# Antibody substitutions against BH2962

The target is the BH2962 protein of *Halalkalibacterium halodurans*.

Target sequence: MRQLEIIQRWIDENQLVVISLLEDDRKVIGRILHYDSKNRACLVYDDDGKSVHHLALTEIQSIKRTDGMKKGG

Starting antibody Fv, with each chain numbered sequentially: VH: EVQLVESGGGLVQPGGSLRLSCAASEFSVSSYDMSWVRQAPGKGLEWVSVITKNVLILYADSVKGRFTISRDSSKNTLYLQMNSLRAEDTAVYYCARDYTEDGGGYWGQGTLVTVSS VL: DIQMTQPPSPLFASVGDRVTITCRASQSVKDYLAWYQQKPGKAPKLLIYKASNLESGVPSRFSGSGSETEFTLTISSLQPDDFATYYCQQDYSETITFGQGTKVEIK

In silico complex, binder last:
């Protein structure tokens, strides 16, 4: 599966995603701004918190795109 | 040897819910792409969902909004939460470890889900 | 979605025959193509991955070829154990899809 190309497409399209974190099953609803495949980390904008998070993939349970594809215009 | 053992199948009414489990051995479920694939009686294979080693989740259109894939690394178990079940969801559900660049695709023996009034 | 089309079932063959099963994708999947074998009451078994790589433990009479949109599974000399249903599968796109399957039956 072409996972890194999928991630890059979501970045380019400013795709709204739900990021489920391992700690307490908390969720961030936002956008992937950058994916660092070398260090297995990503930079995420939190739409609700209006803030940027730097997350290691080891902190993440999962990332899925949302039905809210009509985001930001 | 790699083993995948599904459980949680059974008879459920339309609109009901069911959670499937897949216990894995000899590898970590977080290190591979893990899929659910179903097969209706007498029919072909239909991919349902995947959770990847890069933590992406993808769903078939037929199950989006109703089914949730997840995994628990501490129990080495993959899950499929199925809500708002319909008759067309009746199938044997297989847990699979997807192949890599070096092969190594494995499937469990499946668990039967029957959705009927 | 990328549709995967296989020959209709059944495909009749005799032991010793060279059997070919084609799989056509509705758009390019490059080499992101796998072949599975399934016998009644059993889980599918991986035969070929990445279009042409033989899975460990699979007999060498099985081979895969093709790329982009046209793929072929070949059984060089059909054995009694090879009467089964064969599925192609692409994992190129965000939606993974299987062919409808091709059942190889005794002539």
């Amino acid at each position: 599966m072409r996972q890194l190309e999928i991630i890059q497409r979501w970045i380019d399209e400013n795709q709204l995603v739900v990021i489920s974190l391992l700690e307490d099953d908390r969720k961030v609803i936002g956008r992937i701004l950058h994916y660092d495949s070398k260090n297995r980390a990503c930079l995420v904008y939190d739409d609700d918190g209006k803030s940027v998070h730097h997350l290691a993939l080891t902190e993440i349970q999962s990332i899925k795109r949302t039905d809210g594809m009509k985001k930001g215009g | 040897e790699v083993q995948l053992v599904e459980s949680g199948g059974g008879l459920v009414q339309p609109g009901g819910s069911l959670r499937l489990s897949c216990a894995a051995s000899e590898f970590s479920v977080s290190s591979y792409d893990m899929s659910w694939v179903r097969q209706a009686p007498g029919k072909g294979l239909e991919w349902v969902s995947v959770i990847t080693k890069n933590v992406l989740i993808l769903y078939a259109d037929s199950v989006k909004g109703r089914f949730t894939i997840s995994r628990d690394s501490s129990k080495n178990t993959l899950y499929l939460q199925m809500n708002s079940l319909r008759a067309e969801d009746t199938a044997v559900y297989y847990c699979a470890r997807d192949y890599t660049e070096d092969g190594g695709g494995y499937w469990g023996q499946g668990t039967l889900v029957t959705v009927s009034s | 979605d990328i549709q995967m089309t296989q020959p209709p079932s059944p495909l009749f063959a005799s032991v010793g025959d060279r059997v070919t099963i084609t799989c056509r994708a509705s758009q390019s999947v490059k080499d992101y193509l796998a072949w599975y074998q399934q016998k009644p009451g059993k889980a599918p078994k991986l035969l070929i991955y990445k279009a042409s790589n033989l899975e460990s433990g699979v007999p060498s009479r099985f081979s895969g070829s093709g790329s982009e949109t046209e793929f072929t599974l070949t059984i060089s000399s059909l054995q009694p154990d090879d009467f089964a249903t064969y599925y192609c599968q692409q994992d190129y796109s965000e939606t993974i899809t299987f062919g409808q399957g091709t059942k190889v039956e005794i002539k």

All structures and binding effects here are computed; none are measured.

## Trial 1: aspartate in place of heavy Asn54

Predicted affinity falls with this substitution in CDR-H2. Asn54 hydrogen-bonds to target Gln3, Tyr35 and Arg40. Aspartate makes a salt bridge with Arg40 but gives up the Tyr35 bond and a backbone bond to Gln3, while heavy Asp33 and Lys53 also lose hydrogen bonds. The new charge pair apparently cannot repay those losses, so the starting design remains the baseline.

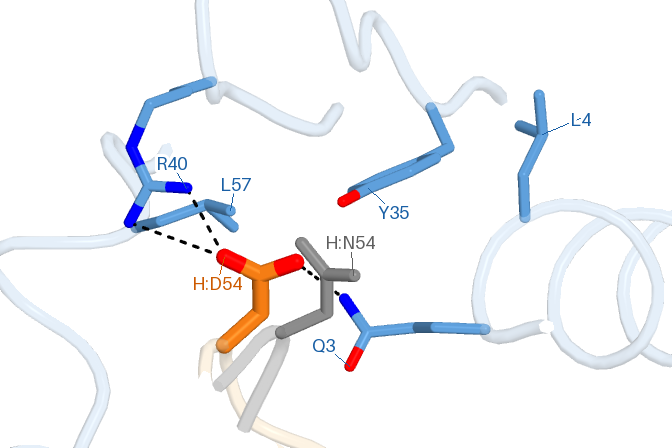
Aspartate replaces heavy Asn54 near target Gln3, Tyr35 and Arg40, with the old side chain gray, the new one orange and the target blue. Each close-up shows one of several predicted models, with close polar atoms joined by dashes; a bond that most other predictions lack is treated as absent in the text.

## Trial 2: aspartate in place of heavy Asn54, glutamate in place of heavy Ile57

Together, these come out ahead in the prediction and become the baseline. Asp54 again pairs with target Arg40, this time keeping its backbone bond to Gln3. Glu57 preserves isoleucine's backbone bond to target Ile63, and adds a hydrogen bond to Ser62 and contact with Lys64. Since Asp54 alone is unfavorable, the gain probably comes from glutamate suiting these polar neighbors.

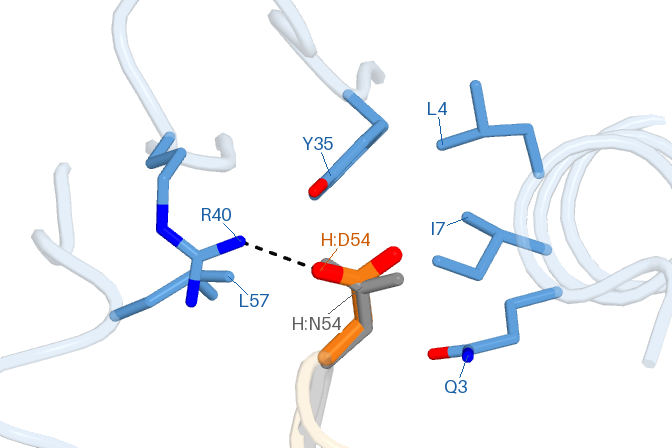
Aspartate replaces heavy Asn54 beside target Gln3, Tyr35 and Arg40.

## Trial 3: phenylalanine in place of heavy Asp33, tryptophan in place of heavy Asp54

The pair scores far below the baseline. Phe33, in CDR-H1, rests against target Gln3 but cannot hydrogen-bond to it as aspartate does. Trp54 spreads across target Leu4, Ile7, Tyr35 and Leu57, at the cost of the Arg40 salt bridge. Extra contact seems a poor trade for polar bonds, though either substitution could be responsible.

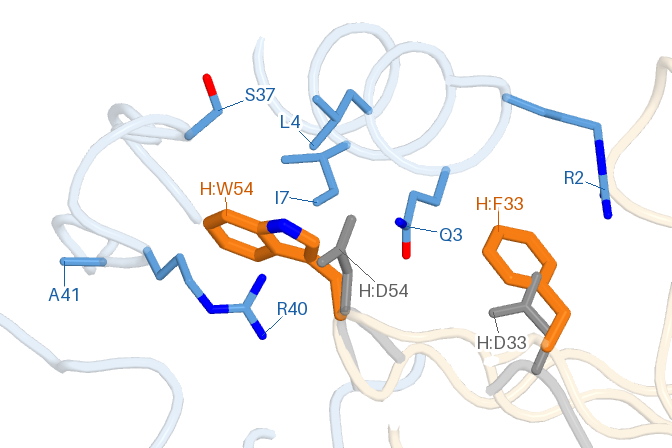
Phenylalanine and tryptophan replace heavy Asp33 and Asp54 near target Gln3, Ile7 and Arg40.

## Trial 4: threonine in place of light Asn53

Predicted affinity is essentially unchanged. Neither residue makes steady contact with the target from this CDR-L2 position, and the baseline keeps asparagine.

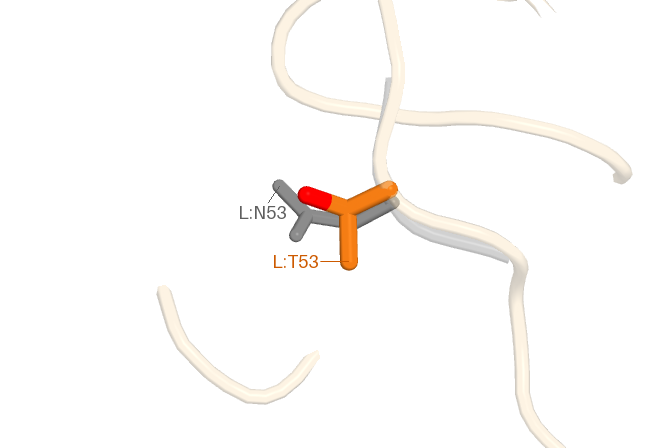
Threonine replaces light Asn53, with no target residue close enough to draw.

## Trial 5: arginine in place of heavy Glu57

This charge reversal is computed to be strongly unfavorable. The backbone bond to target Ile63 survives, but the Ser62 hydrogen bond and Lys64 contact disappear. The antibody also shifts, losing bonds to target Gln3 and Arg40. Repulsion between arginine and Lys64 is a plausible cause.

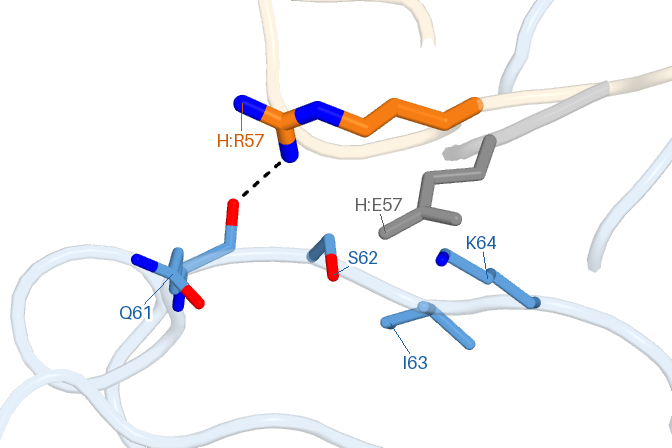
Arginine replaces heavy Glu57 alongside target Ser62, Ile63 and Lys64.

## Trial 6: arginine in place of heavy Lys53, tryptophan in place of heavy Leu56

Predicted affinity drops sharply. Arg53 keeps lysine's backbone bond to target Arg40. Leu56 nestles against Gln3, Ile6, Ile7 and Trp10 on a target helix, whereas tryptophan leaves the first two and reaches Ile32 and Ile63. Backbone bonds to target Arg2 and Gln3 vanish nearby. The large ring may fit poorly, but its effect is not isolated.

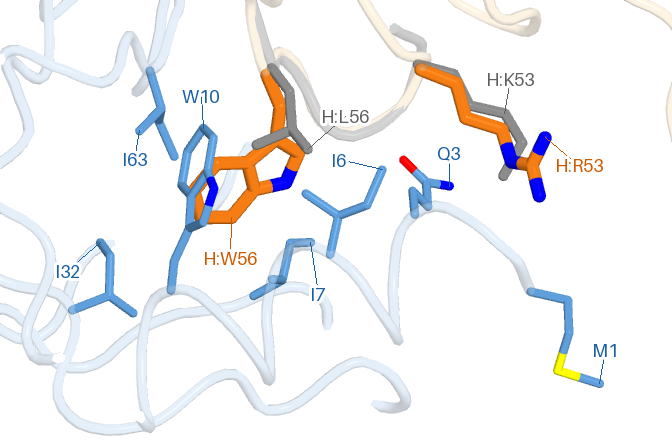
Arginine and tryptophan replace heavy Lys53 and Leu56, shown with target Ile6, Ile7, Trp10 and Ile63.

## Trial 7: methionine in place of heavy Val55

The variant scores level with the baseline, which keeps valine. Methionine retains the contact with target Ile60 and the backbone bond to Ile63, but packs less against Ser62 and Ile63. The backbone pairing may matter more here than the exact hydrophobic side chain.

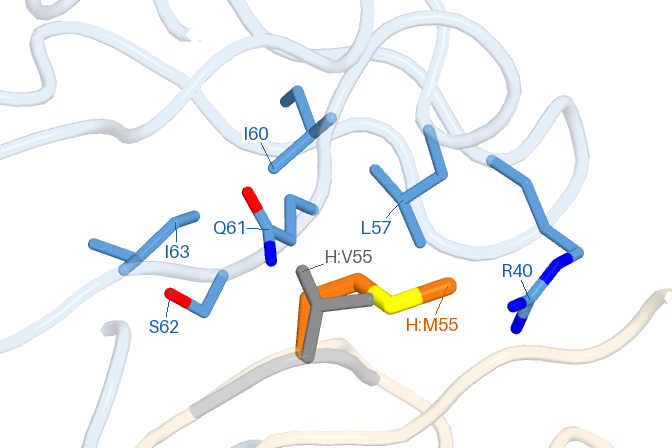
Methionine replaces heavy Val55 near target Ile60, Ser62 and Ile63.

## Trial 8: serine in place of heavy Leu58

Serine is predicted to weaken binding greatly. Leucine lies against target Met1 and Trp10, and the small polar replacement holds neither. Heavy Asp33 trades its bond to target Gln3 for a salt bridge with Arg2, and other hydrogen bonds break. Leu58 probably both covers a hydrophobic patch and steadies its surroundings.

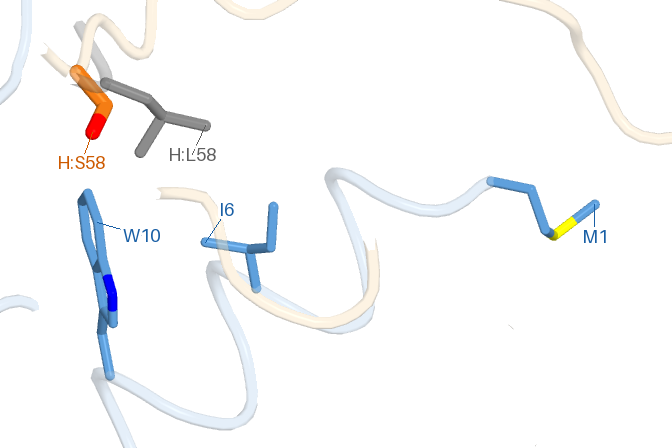
Serine replaces heavy Leu58 near target Met1, Ile6 and Trp10.

## Trial 9: aspartate in place of heavy Lys53, threonine in place of heavy Glu57

This combination comes out behind in the prediction. Asp53 loses the backbone bond to target Arg40. Thr57 keeps the backbone pairing with target Ile63 but no longer engages Ser62 or Lys64. Either loss could explain the decline.

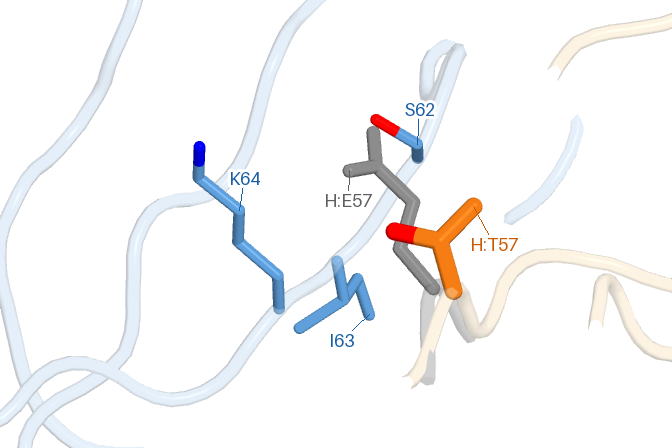
Threonine replaces heavy Glu57 beside target Ser62, Ile63 and Lys64.

## Trial 10: serine in place of heavy Leu56, leucine in place of light Tyr32

The result scores well below the baseline, by a wide margin. Of leucine's partners on the target helix, Ser56 retains only Trp10. In CDR-L1, Leu32 loses tyrosine's contact with target Arg2. Heavy Asp33 and Asp98 gain salt bridges to Arg2, apparently too little to offset the lost packing and broken bonds to Gln3.

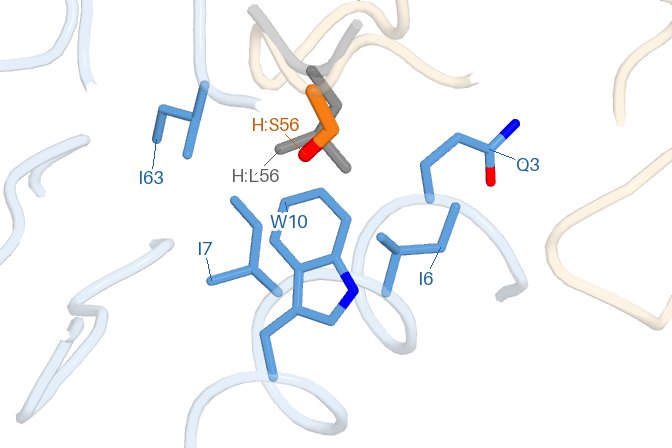
Serine replaces heavy Leu56 facing target Gln3, Ile6, Ile7 and Trp10.

## Trial 11: asparagine in place of heavy Leu56

Predicted affinity falls steeply. Asparagine still touches target Ile6 and Trp10 but lets go of Gln3 and Ile7. The antibody shifts, and heavy Asp33 and Thr52 lose their bonds to Gln3. Because asparagine is close to leucine in size, this single substitution suggests that the site needs a hydrophobic residue.

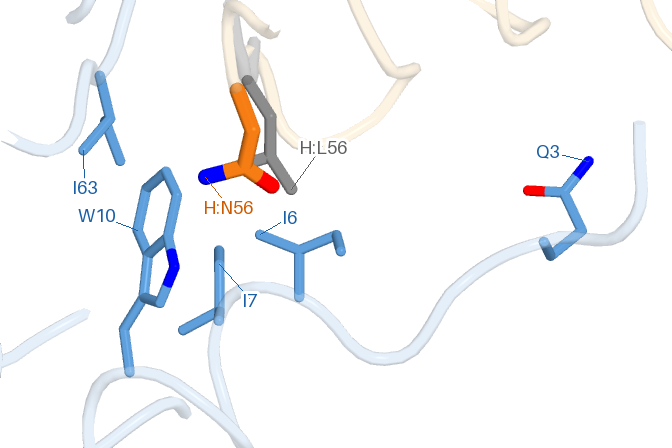
Asparagine replaces heavy Leu56 near target Ile6, Ile7 and Trp10.

## Trial 12: isoleucine in place of heavy Leu56, serine in place of heavy Leu58

The pair is computed to be unfavorable. Ile56 keeps leucine's contacts except target Ile7, while Ser58 again abandons Met1 and Trp10. The penalty is smaller than for Ser58 alone, so isoleucine may partly compensate, perhaps through new light-chain hydrogen bonds to target Glu5 and Arg9.

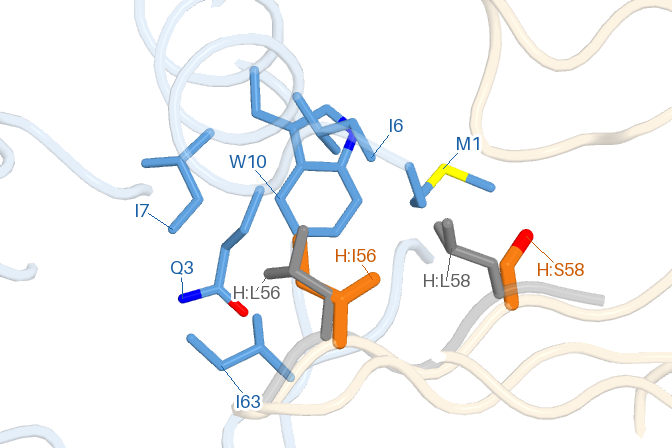
Isoleucine and serine replace heavy Leu56 and Leu58 near target Met1, Ile7 and Trp10.

## Trial 13: threonine in place of heavy Lys53

Predicted affinity rises, and threonine joins the baseline. Lysine's only contribution is a backbone bond to target Arg40. Threonine preserves it and adds a hydrogen bond to target Gln3, which likely explains the gain: its short side chain holds a hydroxyl close to the loop.

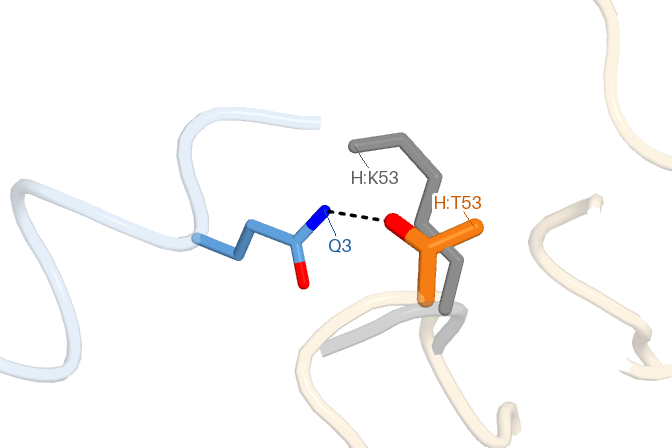
Threonine replaces heavy Lys53 next to target Gln3.

## Trial 14: asparagine in place of heavy Thr52, arginine in place of light Glu94

This variant comes out far behind in the prediction. It has no reliable modelled pose, so its contacts are unknown. In the baseline, Thr52 hydrogen-bonds to target Gln3, while Glu94 in CDR-L3 forms salt bridges with target Arg9 and Arg65 and a hydrogen bond with Trp10. Another arginine there would plausibly be repelled, although Asn52 may also contribute.

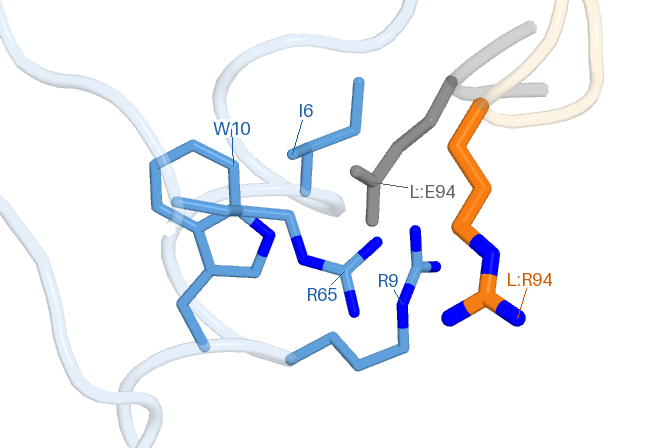
Arginine replaces light Glu94, overlaid on the earlier pose near target Arg9, Trp10 and Arg65.

## Trial 15: isoleucine in place of heavy Glu57, aspartate in place of light Glu94

These substitutions are predicted to weaken binding substantially. Ile57 touches target Ser62 and Lys64 but cannot supply glutamate's hydrogen bond. Asp94 holds target Arg65 and Trp10 yet loses Arg9, suggesting that the shorter acid cannot span both arginines. Heavy Thr53 also loses its bonds, and the penalty cannot be assigned to one substitution.

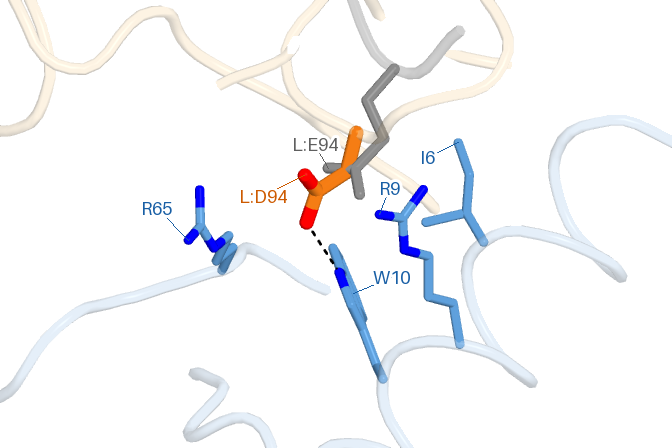
Aspartate replaces light Glu94 among target Arg9, Trp10 and Arg65.

## Trial 16: tryptophan in place of heavy Leu58, aspartate in place of light Glu94

The pair is computed to be highly unfavorable, and the antibody's placement is too uncertain to read contacts from. In the baseline, both positions touch target Trp10. A bulky ring might crowd that spot while the shorter acid loses reach, but this is conjecture.

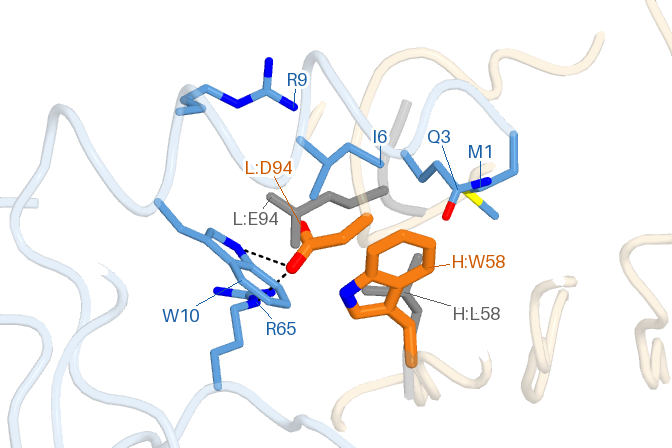
Tryptophan and aspartate replace heavy Leu58 and light Glu94 near target Met1, Arg9, Trp10 and Arg65.

## Trial 17: glycine in place of heavy Tyr59, asparagine in place of heavy Asp98

The variant scores above the baseline, and both substitutions are kept. Tyr59 only grazes target Lys64, and glycine makes no steady contact. Neither does position 98 in CDR-H3, before or after. Heavy Glu57 even loses some packing against target Ser62, so the contacts do not explain this gain.

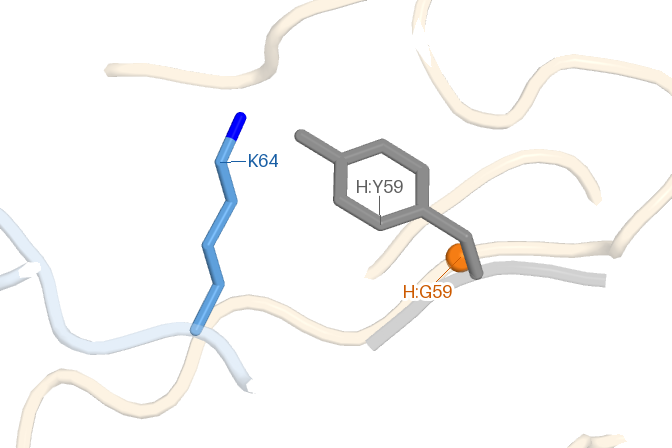
Glycine replaces heavy Tyr59 near target Lys64.

## The final design

The best design carries heavy Thr53, Asp54, Glu57, Gly59 and Asn98, with the light chain unchanged. Its predicted affinity is far above the starting design's, and its interface is modelled with confidence.

Final sequence: VH: EVQLVESGGGLVQPGGSLRLSCAASEFSVSSYDMSWVRQAPGKGLEWVSVITTDVLELGADSVKGRFTISRDSSKNTLYLQMNSLRAEDTAVYYCARNYTEDGGGYWGQGTLVTVSS VL: DIQMTQPPSPLFASVGDRVTITCRASQSVKDYLAWYQQKPGKAPKLLIYKASNLESGVPSRFSGSGSETEFTLTISSLQPDDFATYYCQQDYSETITFGQGTKVEIK

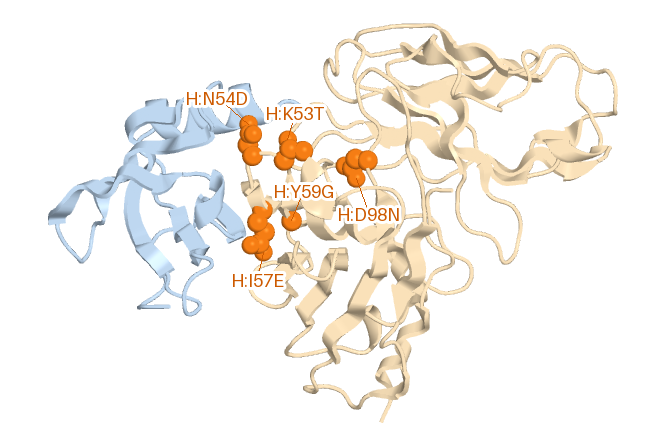
The final complex shows the target in pale blue, the antibody in pale orange and the substituted side chains as orange spheres.

## What BH2962 wants from a binder

The predictions favor an interface built around CDR-H2. Heavy Thr52, Thr53 and Asp54 offer short polar side chains around target Gln3, and Asp54 pairs with Arg40, though it helps only in a design that also carries Glu57. Heavy positions 55 and 57 bond to the backbone of target Ile63. Valine or methionine serves at 55, while glutamate best suits target Ser62 and Lys64 from 57.

Heavy positions 56 and 58 favor medium-sized hydrophobic residues, with leucines covering target Met1, Ile6, Ile7 and Trp10. On the light chain, Tyr32, Asp91, Tyr92 and Ile96 hold target Met1 and Arg2, and position 94 appears to need an acid long enough to reach both Arg9 and Arg65.

The predictions argue against positive charge at heavy 57 and polar residues in place of either leucine. From paired substitutions only, they also discourage tryptophan at heavy 54, 56 or 58, and shortening or reversing the charge of light Glu94.